The target is a DUF465 domain-containing protein from Aureimonas.

Target sequence: MGDQEQAALRLQASRLRQEHADFDAAINAMELLGCDRLQIQRMKKKKLAVKDRLQDVEDQIIPDISA

Starting nanobody, numbered sequentially: QVQLQESGGGLVQPGGSLRLSCTASESISSGILMGWYRQISGKERELVARIIIGPSYMDYSDSVKGRFTITRDNTKNTVYLQMNSLKRGDTAVYYCNAVRDIGGGIEEIWGQGTQVTVSS

Predicted starting complex, target first:
């Protein structure tokens, strides 16, 4: 497991966390505006898929417990 | 206050194409929803296409899937709607819309609309 591979995984995790936050903000806005329920449900499904990918990536990252 | 300006509407024959543009007066942050709605005469305004800025997730109404494409120009605060294979039923006023979080609520912004007419 190389240091370069670990850095790439951490970068990917950071990007996925941002995507998840972006979906969350969009879904909250749609709910407050009373947008179509099926559209909101599709976005919630995508948000869950991003979370699942994030967990898969995080499972491959070696924790830094010295911090 | 963010303002939206649409352009690109007009008259086109069935089967033709048009490209609508929507330019925001300010930079558009990640997590903002932008999109296009349309109002067919005598009907309520309906979603056409929407994009989440950042992940670039796109959603379309069933009536336009495969014919319309929403895209973003990262350098110009602009989203586009490419409309192909236009049908008479696509005749409407098309409105650009943006929704953002302003720290204590939601800001929803609408353009003034641009007419698209599909007719022989």
């Amino acid at each position: 497991m190389g240091d370069q591979e670990q850095a790439a995984l951490r970068l990917q995790a950071s990007r996925l966390r941002q995507e998840h936050a972006d979906f969350d903000a969009a879904i909250n806005a749609m709910e407050l505006l009373g947008c179509d329920r099926l559209q909101i449900q599709r976005m919630k499904k995508k948000k869950l898929a991003v979370k699942d990918r994030l967990q898969d990536v995080e499972d491959q990252i070696i924790p830094d417990i010295s911090a | 206050q963010v303002q939206l300006q649409e352009s690109g509407g007009g008259l086109v024959q069935p089967g033709g194409s048009l490209r609508l543009s929507c330019t925001a007066s300010e930079s558009i942050s990640s997590g903002i929803l932008m999109g296009w709605y349309r109002q067919i005469s005598g009907k309520e305004r309906e979603l056409v296409a929407r994009i989440i800025i950042g992940p670039s997730y796109m959603d379309y109404s069933d009536s336009v899937k495969g014919r319309f494409t929403i895209t973003r120009d990262n350098t110009k605060n602009t989203v586009y709607l490419q409309m192909n294979s236009l049908k008479r039923g696509d005749t409407a006023v098309y409105y650009c819309n943006a929704v953002r979080d302003i720290g204590g609520g939601i800001e929803e912004i609408w353009g003034q609309g641009t007419q698209v007419t599909v007719s022989s």

All structures and binding effects here are computed by a model, not measured.

How does L33F/I53V/E108S affect the starting nanobody?

Result: Predicted binding is greatly reduced. In the parent, the binder's L33 (CDR1) packs against target A26 and M30, I53 (CDR2) grazes target D22, and E108 (CDR3) rests on the target's own L33. The variant cannot be placed reliably, so contacts do not reveal which edit is responsible.

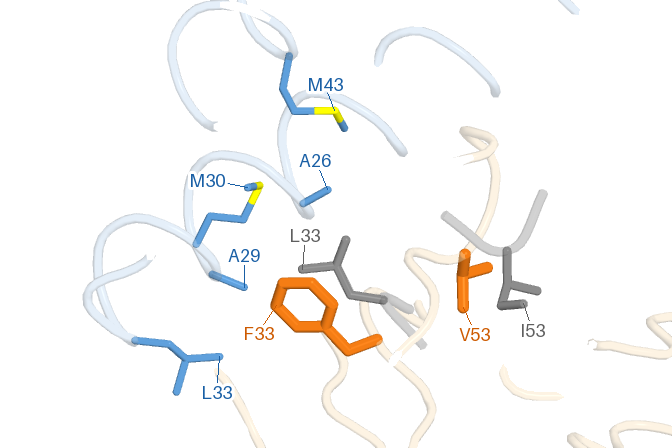
L33F/I53V near target A26, M30 and L33, with old side chains gray, new ones orange and target residues blue. Throughout, dashed lines are the polar contacts of just the one model drawn; the text follows the consensus of the predictions, so the two can differ.

What does G31H/I106W do to the same parent?

Result: It is predicted to be deleterious. G31 in CDR1 brushes the target helix, whereas histidine makes no steady contact, and neighboring S30 loses its hydrogen bond to target D22. In CDR3, tryptophan keeps I106's contacts with target A29 and L32 but trades L33 for N28. The added bulk may fit poorly at either site.

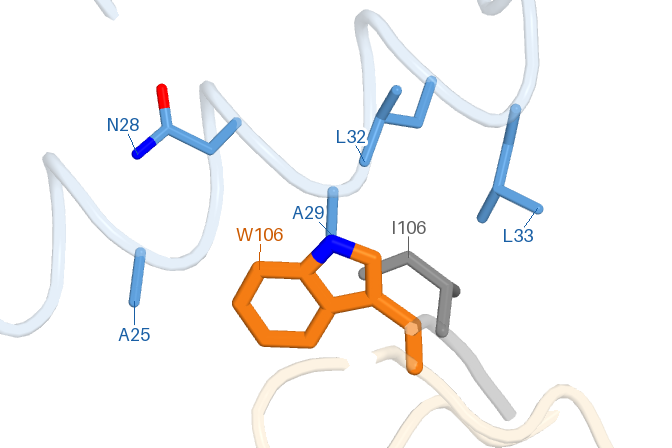
I106W beside target N28, A29, L32 and L33.

How does I52A/E108D fare?

Result: The pair is predicted to be highly damaging, and no dependable pose emerges. I52 in CDR2 lies against target F23, A26 and M43, a nonpolar patch that alanine would probably cover poorly. Aspartate also shortens the side chain that meets target L33, so either edit could matter.

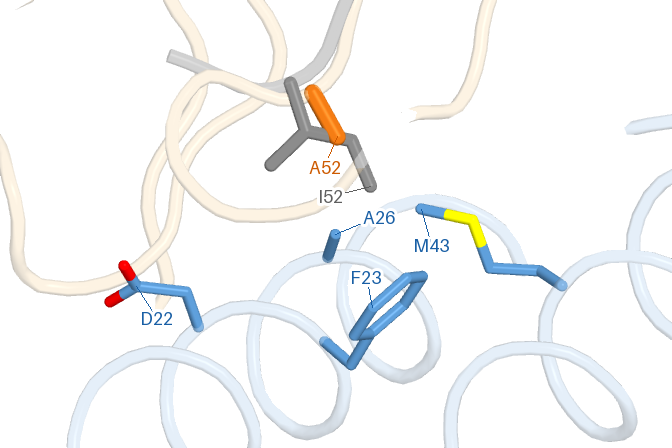
I52A with target F23, A26 and M43.

What follows from L33F/D59Y?

Result: Predicted binding is improved, and this variant becomes the parent. Phenylalanine keeps target A26 and M30 and adds A29, while binder I32 settles against A25 and A26. In CDR2, D59's salt bridge to target R42 gives way to a tyrosine that hydrogen-bonds to R42 and packs against it and Q39. Binder S30 loses target D22, and I52 loses F23. Broader packing may outweigh these losses, though neither edit is isolated.

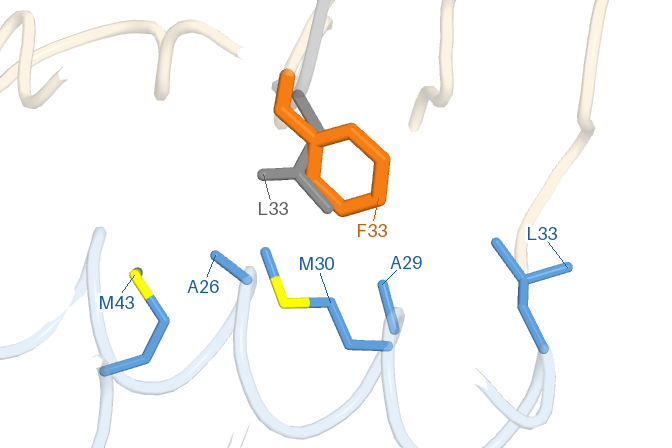
L33F among target A26, A29, M30 and L33.

What is the effect of F33W/Y59D?

Result: It is predicted to be beneficial and is carried forward. Tryptophan covers target A26, A29 and M30 and reaches L33, which binder V99 now releases. The restored D59 touches target M43 instead of R42. This new parent differs from the start only by L33W, so the gain over the start belongs to tryptophan, probably because its broad ring covers more nonpolar surface.

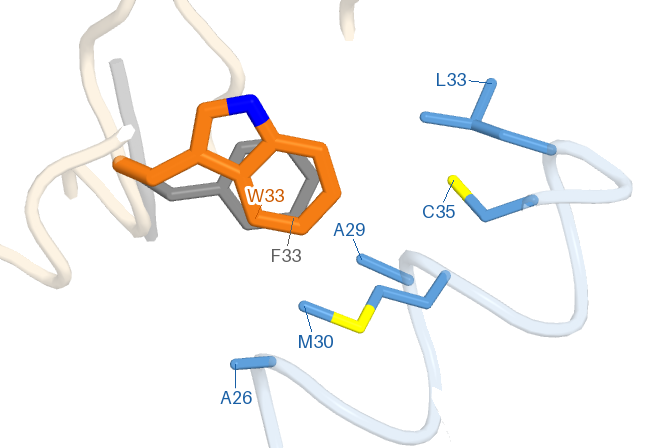
F33W beside target A26, A29, M30 and L33.

How does W33R/D59W compare with the parent?

Result: It is far inferior by the score, with no reliable pose. Arginine would bring a charge to the nonpolar patch that W33 covers, a plausible cost. Tryptophan also adds considerable bulk where D59 meets target M43.

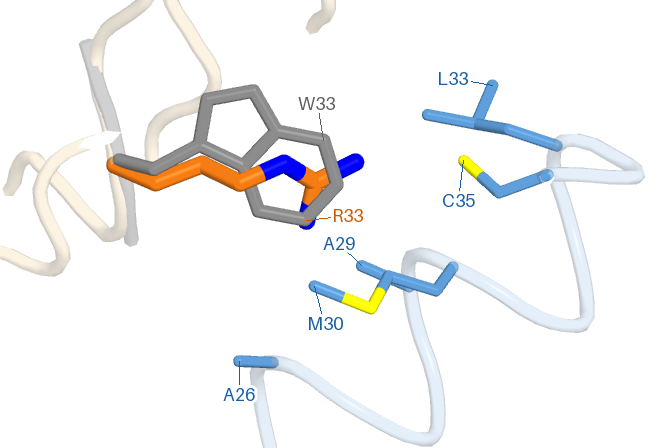
W33R, laid onto the parent's pose, near target A26, A29, M30 and L33.

What happens with P55G/Y57F in CDR2?

Result: Predicted binding is sharply reduced. P55 sits against target E19, D22 and F23, but glycine holds no steady contact, and binder I52 loses target A26 and M43. Phenylalanine preserves Y57's packing with target F23, M43 and K46. Suspicion therefore falls on losing proline, whose ring offers packing surface and stiffens the loop.

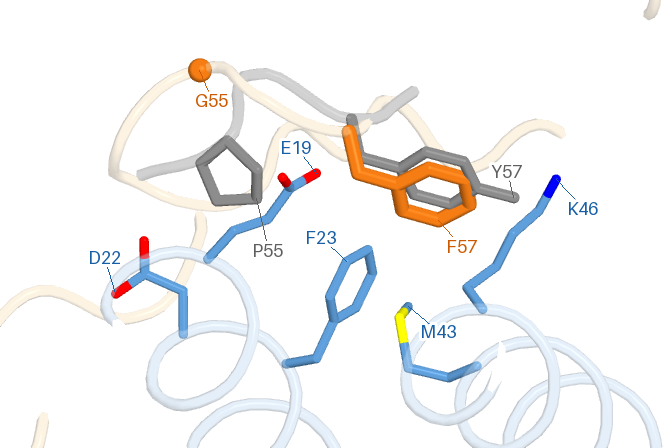
P55G/Y57F with target E19, D22, F23, M43 and K46.

What does the model make of R50K/P55D?

Result: The combination is predicted to be strongly deleterious and cannot be positioned with confidence. R50 in CDR2, hydrogen-bonded to target Q39 in the starting design, only skims M30, C35 and Q39 in this parent. Lysine keeps its charge, whereas aspartate at 55 would face the acidic target residues E19 and D22, which may repel it.

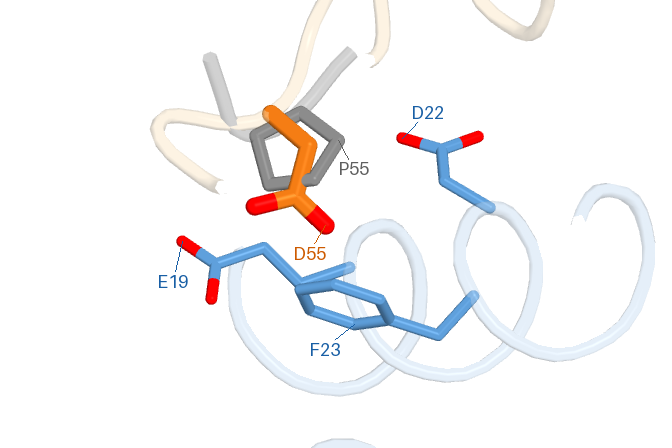
P55D, laid onto the parent's pose, beside target E19, D22 and F23.

How does the binder respond to P55Y/E108M?

Result: Predicted binding is much reduced, and the pose changes. Position 55 leaves target E19, D22 and F23 for L33 and C35, while position 108 moves from target L33 to F23. These new contacts reflect a different arrangement, so they say little about fit at the original sites.

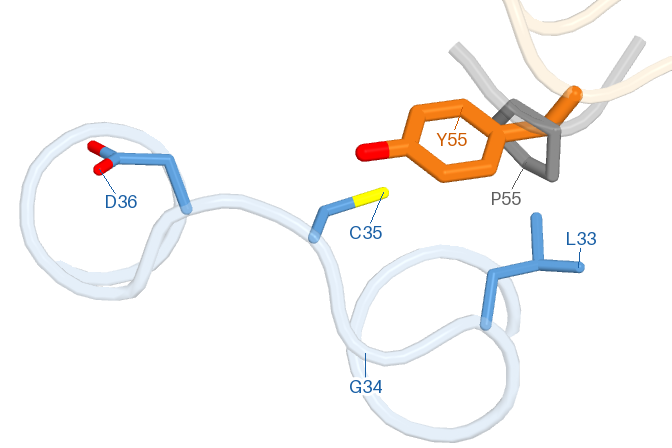
P55Y near target L33, G34, C35 and D36, with the parent laid onto the new pose.

Where does R50Y/D59G leave the design?

Result: It is predicted to be severely damaging. Tyrosine replaces a flexible, charged residue near target M30, C35 and Q39, and glycine removes the side chain touching target M43. With no trustworthy pose, the cause remains open.

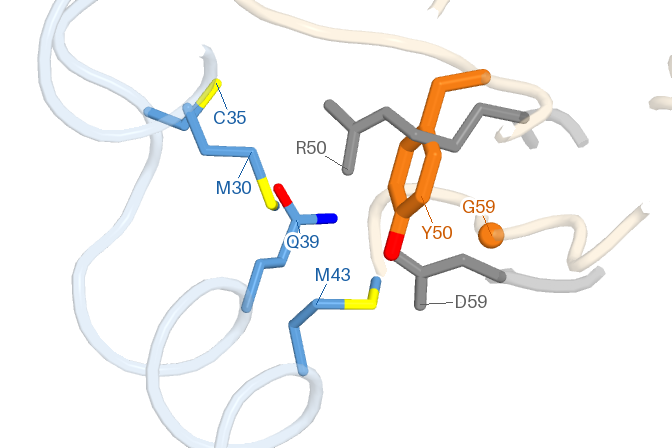
R50Y/D59G near target M30, C35, Q39 and M43.

What comes of Y57D/D59S/I106S?

Result: Predicted binding is essentially unchanged, and the parent stays. D57 keeps target F23 and K46, loses M43 and forms a salt bridge with K46. S59 exchanges M43 for a hydrogen bond to the same lysine. S106 only grazes target A29 and L32, although binder V99 regains target L33 and W33 adds C35. The new contacts plausibly offset the lost packing.

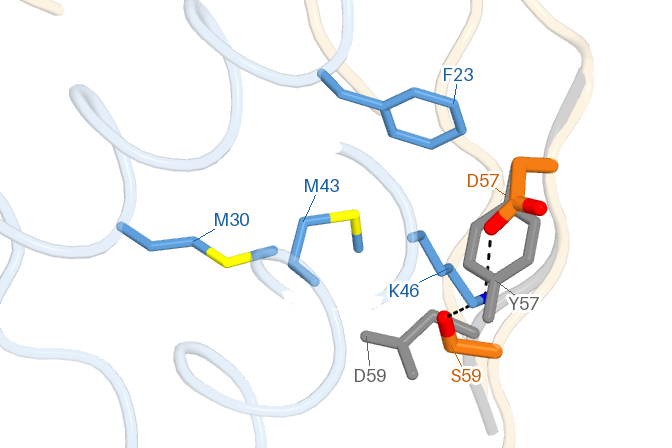
Y57D/D59S with target F23, M43 and K46.

How does W33Y/R50Q/P55K perform?

Result: By the score it is far inferior, and its pose is uncertain. Tyrosine shrinks the ring over target A26, A29, M30 and L33, and glutamine removes a charge near target Q39. Lysine might seem suited to target E19 and D22, but it sacrifices proline's rigidity. These effects cannot be separated.

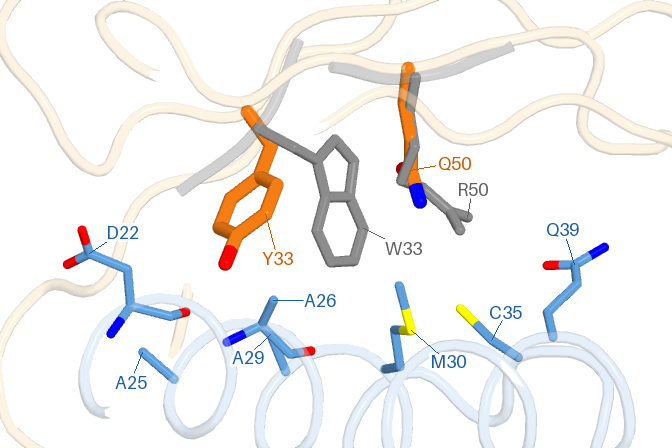
W33Y/R50Q, laid onto the parent's pose, near target A26, A29, M30 and Q39.

What does I32F/W33L do in CDR1?

Result: The edits are predicted to be very damaging. Phenylalanine loses I32's contact with target A26. Leucine keeps target A26 and M30 but gives up A29 and L33, and binder D59 leaves target M43. Undoing the tryptophan's earlier gain likely explains part of the drop.

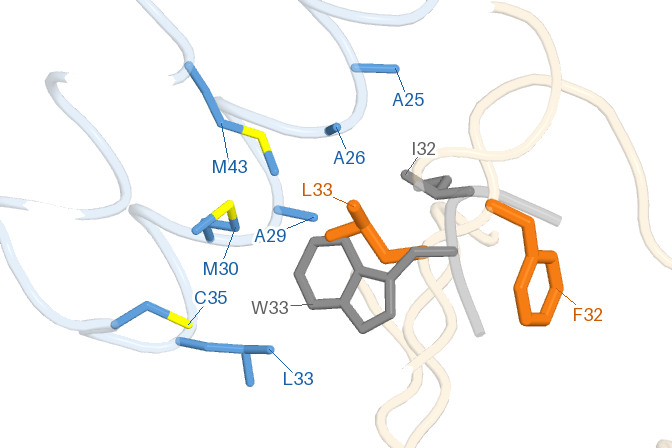
I32F/W33L beside target A26, A29, M30 and L33.

What is the outcome of W33I/Y57D/I106Y?

Result: Predicted binding is heavily reduced. Isoleucine, like leucine, reaches only target A26 and M30, and Y106 trades target L33 for N28, as tryptophan did there. D57 again loses target M43 and pairs with K46, which also hydrogen-bonds to the backbone of binder M58. These polar gains apparently cannot make up for the altered nonpolar packing.

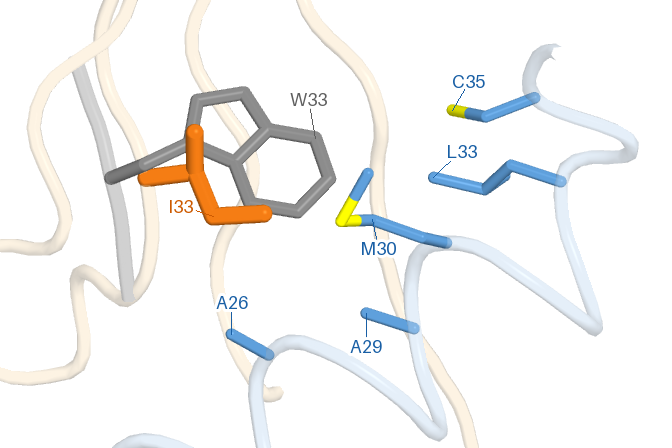
W33I with target A26, A29, M30 and L33.

How does Y57D/V99F turn out?

Result: It is predicted to be highly deleterious, with no credible pose. Y57 packs against target F23, M43 and K46, while V99 in CDR3 lightly touches target A29 and L33. Since Y57D appeared in a neutral variant, crowding by phenylalanine is one possibility. D57 may also depend on the serines that accompanied it there.

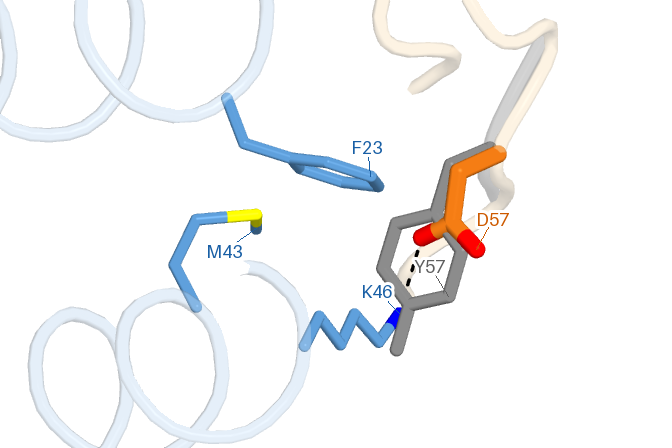
Y57D beside target F23, M43 and K46.

What effect does M58P/D59E/G103R have?

Result: It is predicted to be advantageous and becomes the parent. Positions 58 (CDR2) and 103 (CDR3) make no steady target contact before or after, and glutamate touches target M43 as aspartate did. Framework K65 comes near target R42, a like charge that would not be expected to help. The contacts do not explain the gain.

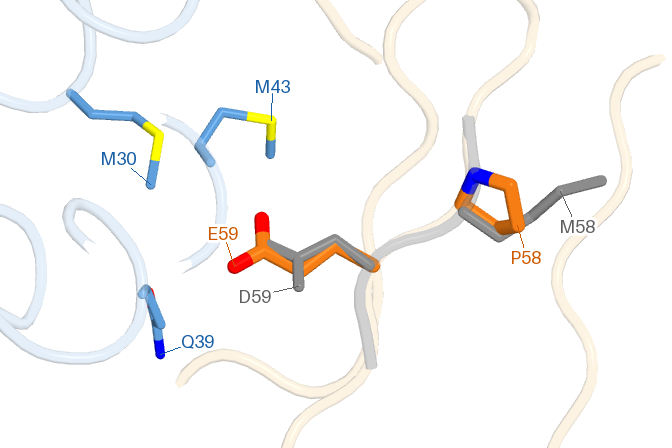
M58P/D59E near target M30, Q39 and M43.

How does P55M/Y57H/I106P compare with this parent?

Result: Predicted binding is greatly reduced. Methionine keeps target D22 and F23 but loses E19. Histidine gives up Y57's packing with target F23 and M43 and only brushes K46. P106 retains isoleucine's contacts with target A29, L32 and L33, which points toward the CDR2 edits without proving their role.

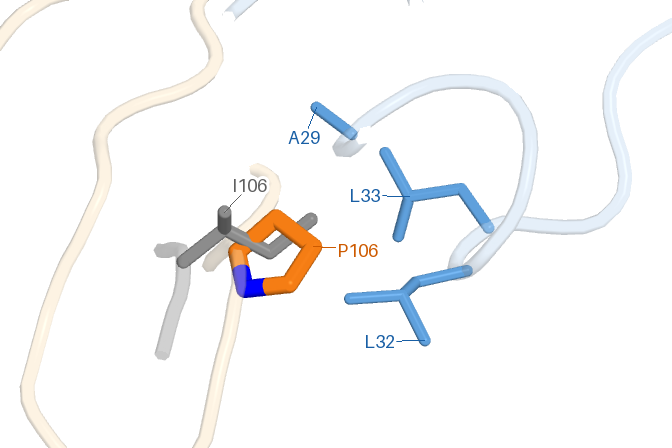
I106P with target A29, L32 and L33.

The best design carries L33W/M58P/D59E/G103R. It is far superior to the start by the score, and its interface is predicted with confidence.

Final sequence: QVQLQESGGGLVQPGGSLRLSCTASESISSGIWMGWYRQISGKERELVARIIIGPSYPEYSDSVKGRFTITRDNTKNTVYLQMNSLKRGDTAVYYCNAVRDIRGGIEEIWGQGTQVTVSS

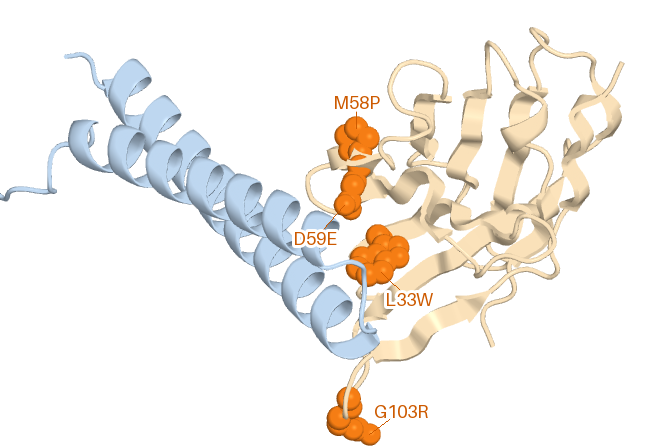
The final complex, with the target pale blue, the binder pale orange and side chains that differ from the start as orange spheres.

The predictions favor a binder that covers this target's nonpolar helical surface. The clearest preference is for tryptophan at binder position 33, spanning target A26, A29, M30 and L33. Around it, the favored design keeps aliphatic I32 against target A26 and I106 against A29, L32 and L33, with E108 also touching target L33.

In CDR2, the predictions favor nonpolar I52 against target A26 and M43, rigid P55 against E19, D22 and F23, and aromatic Y57 across F23, M43 and K46. Aspartate at 57 can pair with K46, but is predicted to be tolerated only in the variant with S59 and S106. Position 59 accepts several side chains, with glutamate against target M43 in the best design. From the framework, L47 meets target Q39 and D62 forms a salt bridge with R42.

The predictions argue against aliphatic or charged replacements for W33, large aromatics at 106, and replacing P55 or R50. They also suggest caution in shrinking I52 or changing E108. Each of these warnings comes from combined edits, so they are less certain than the preference for W33.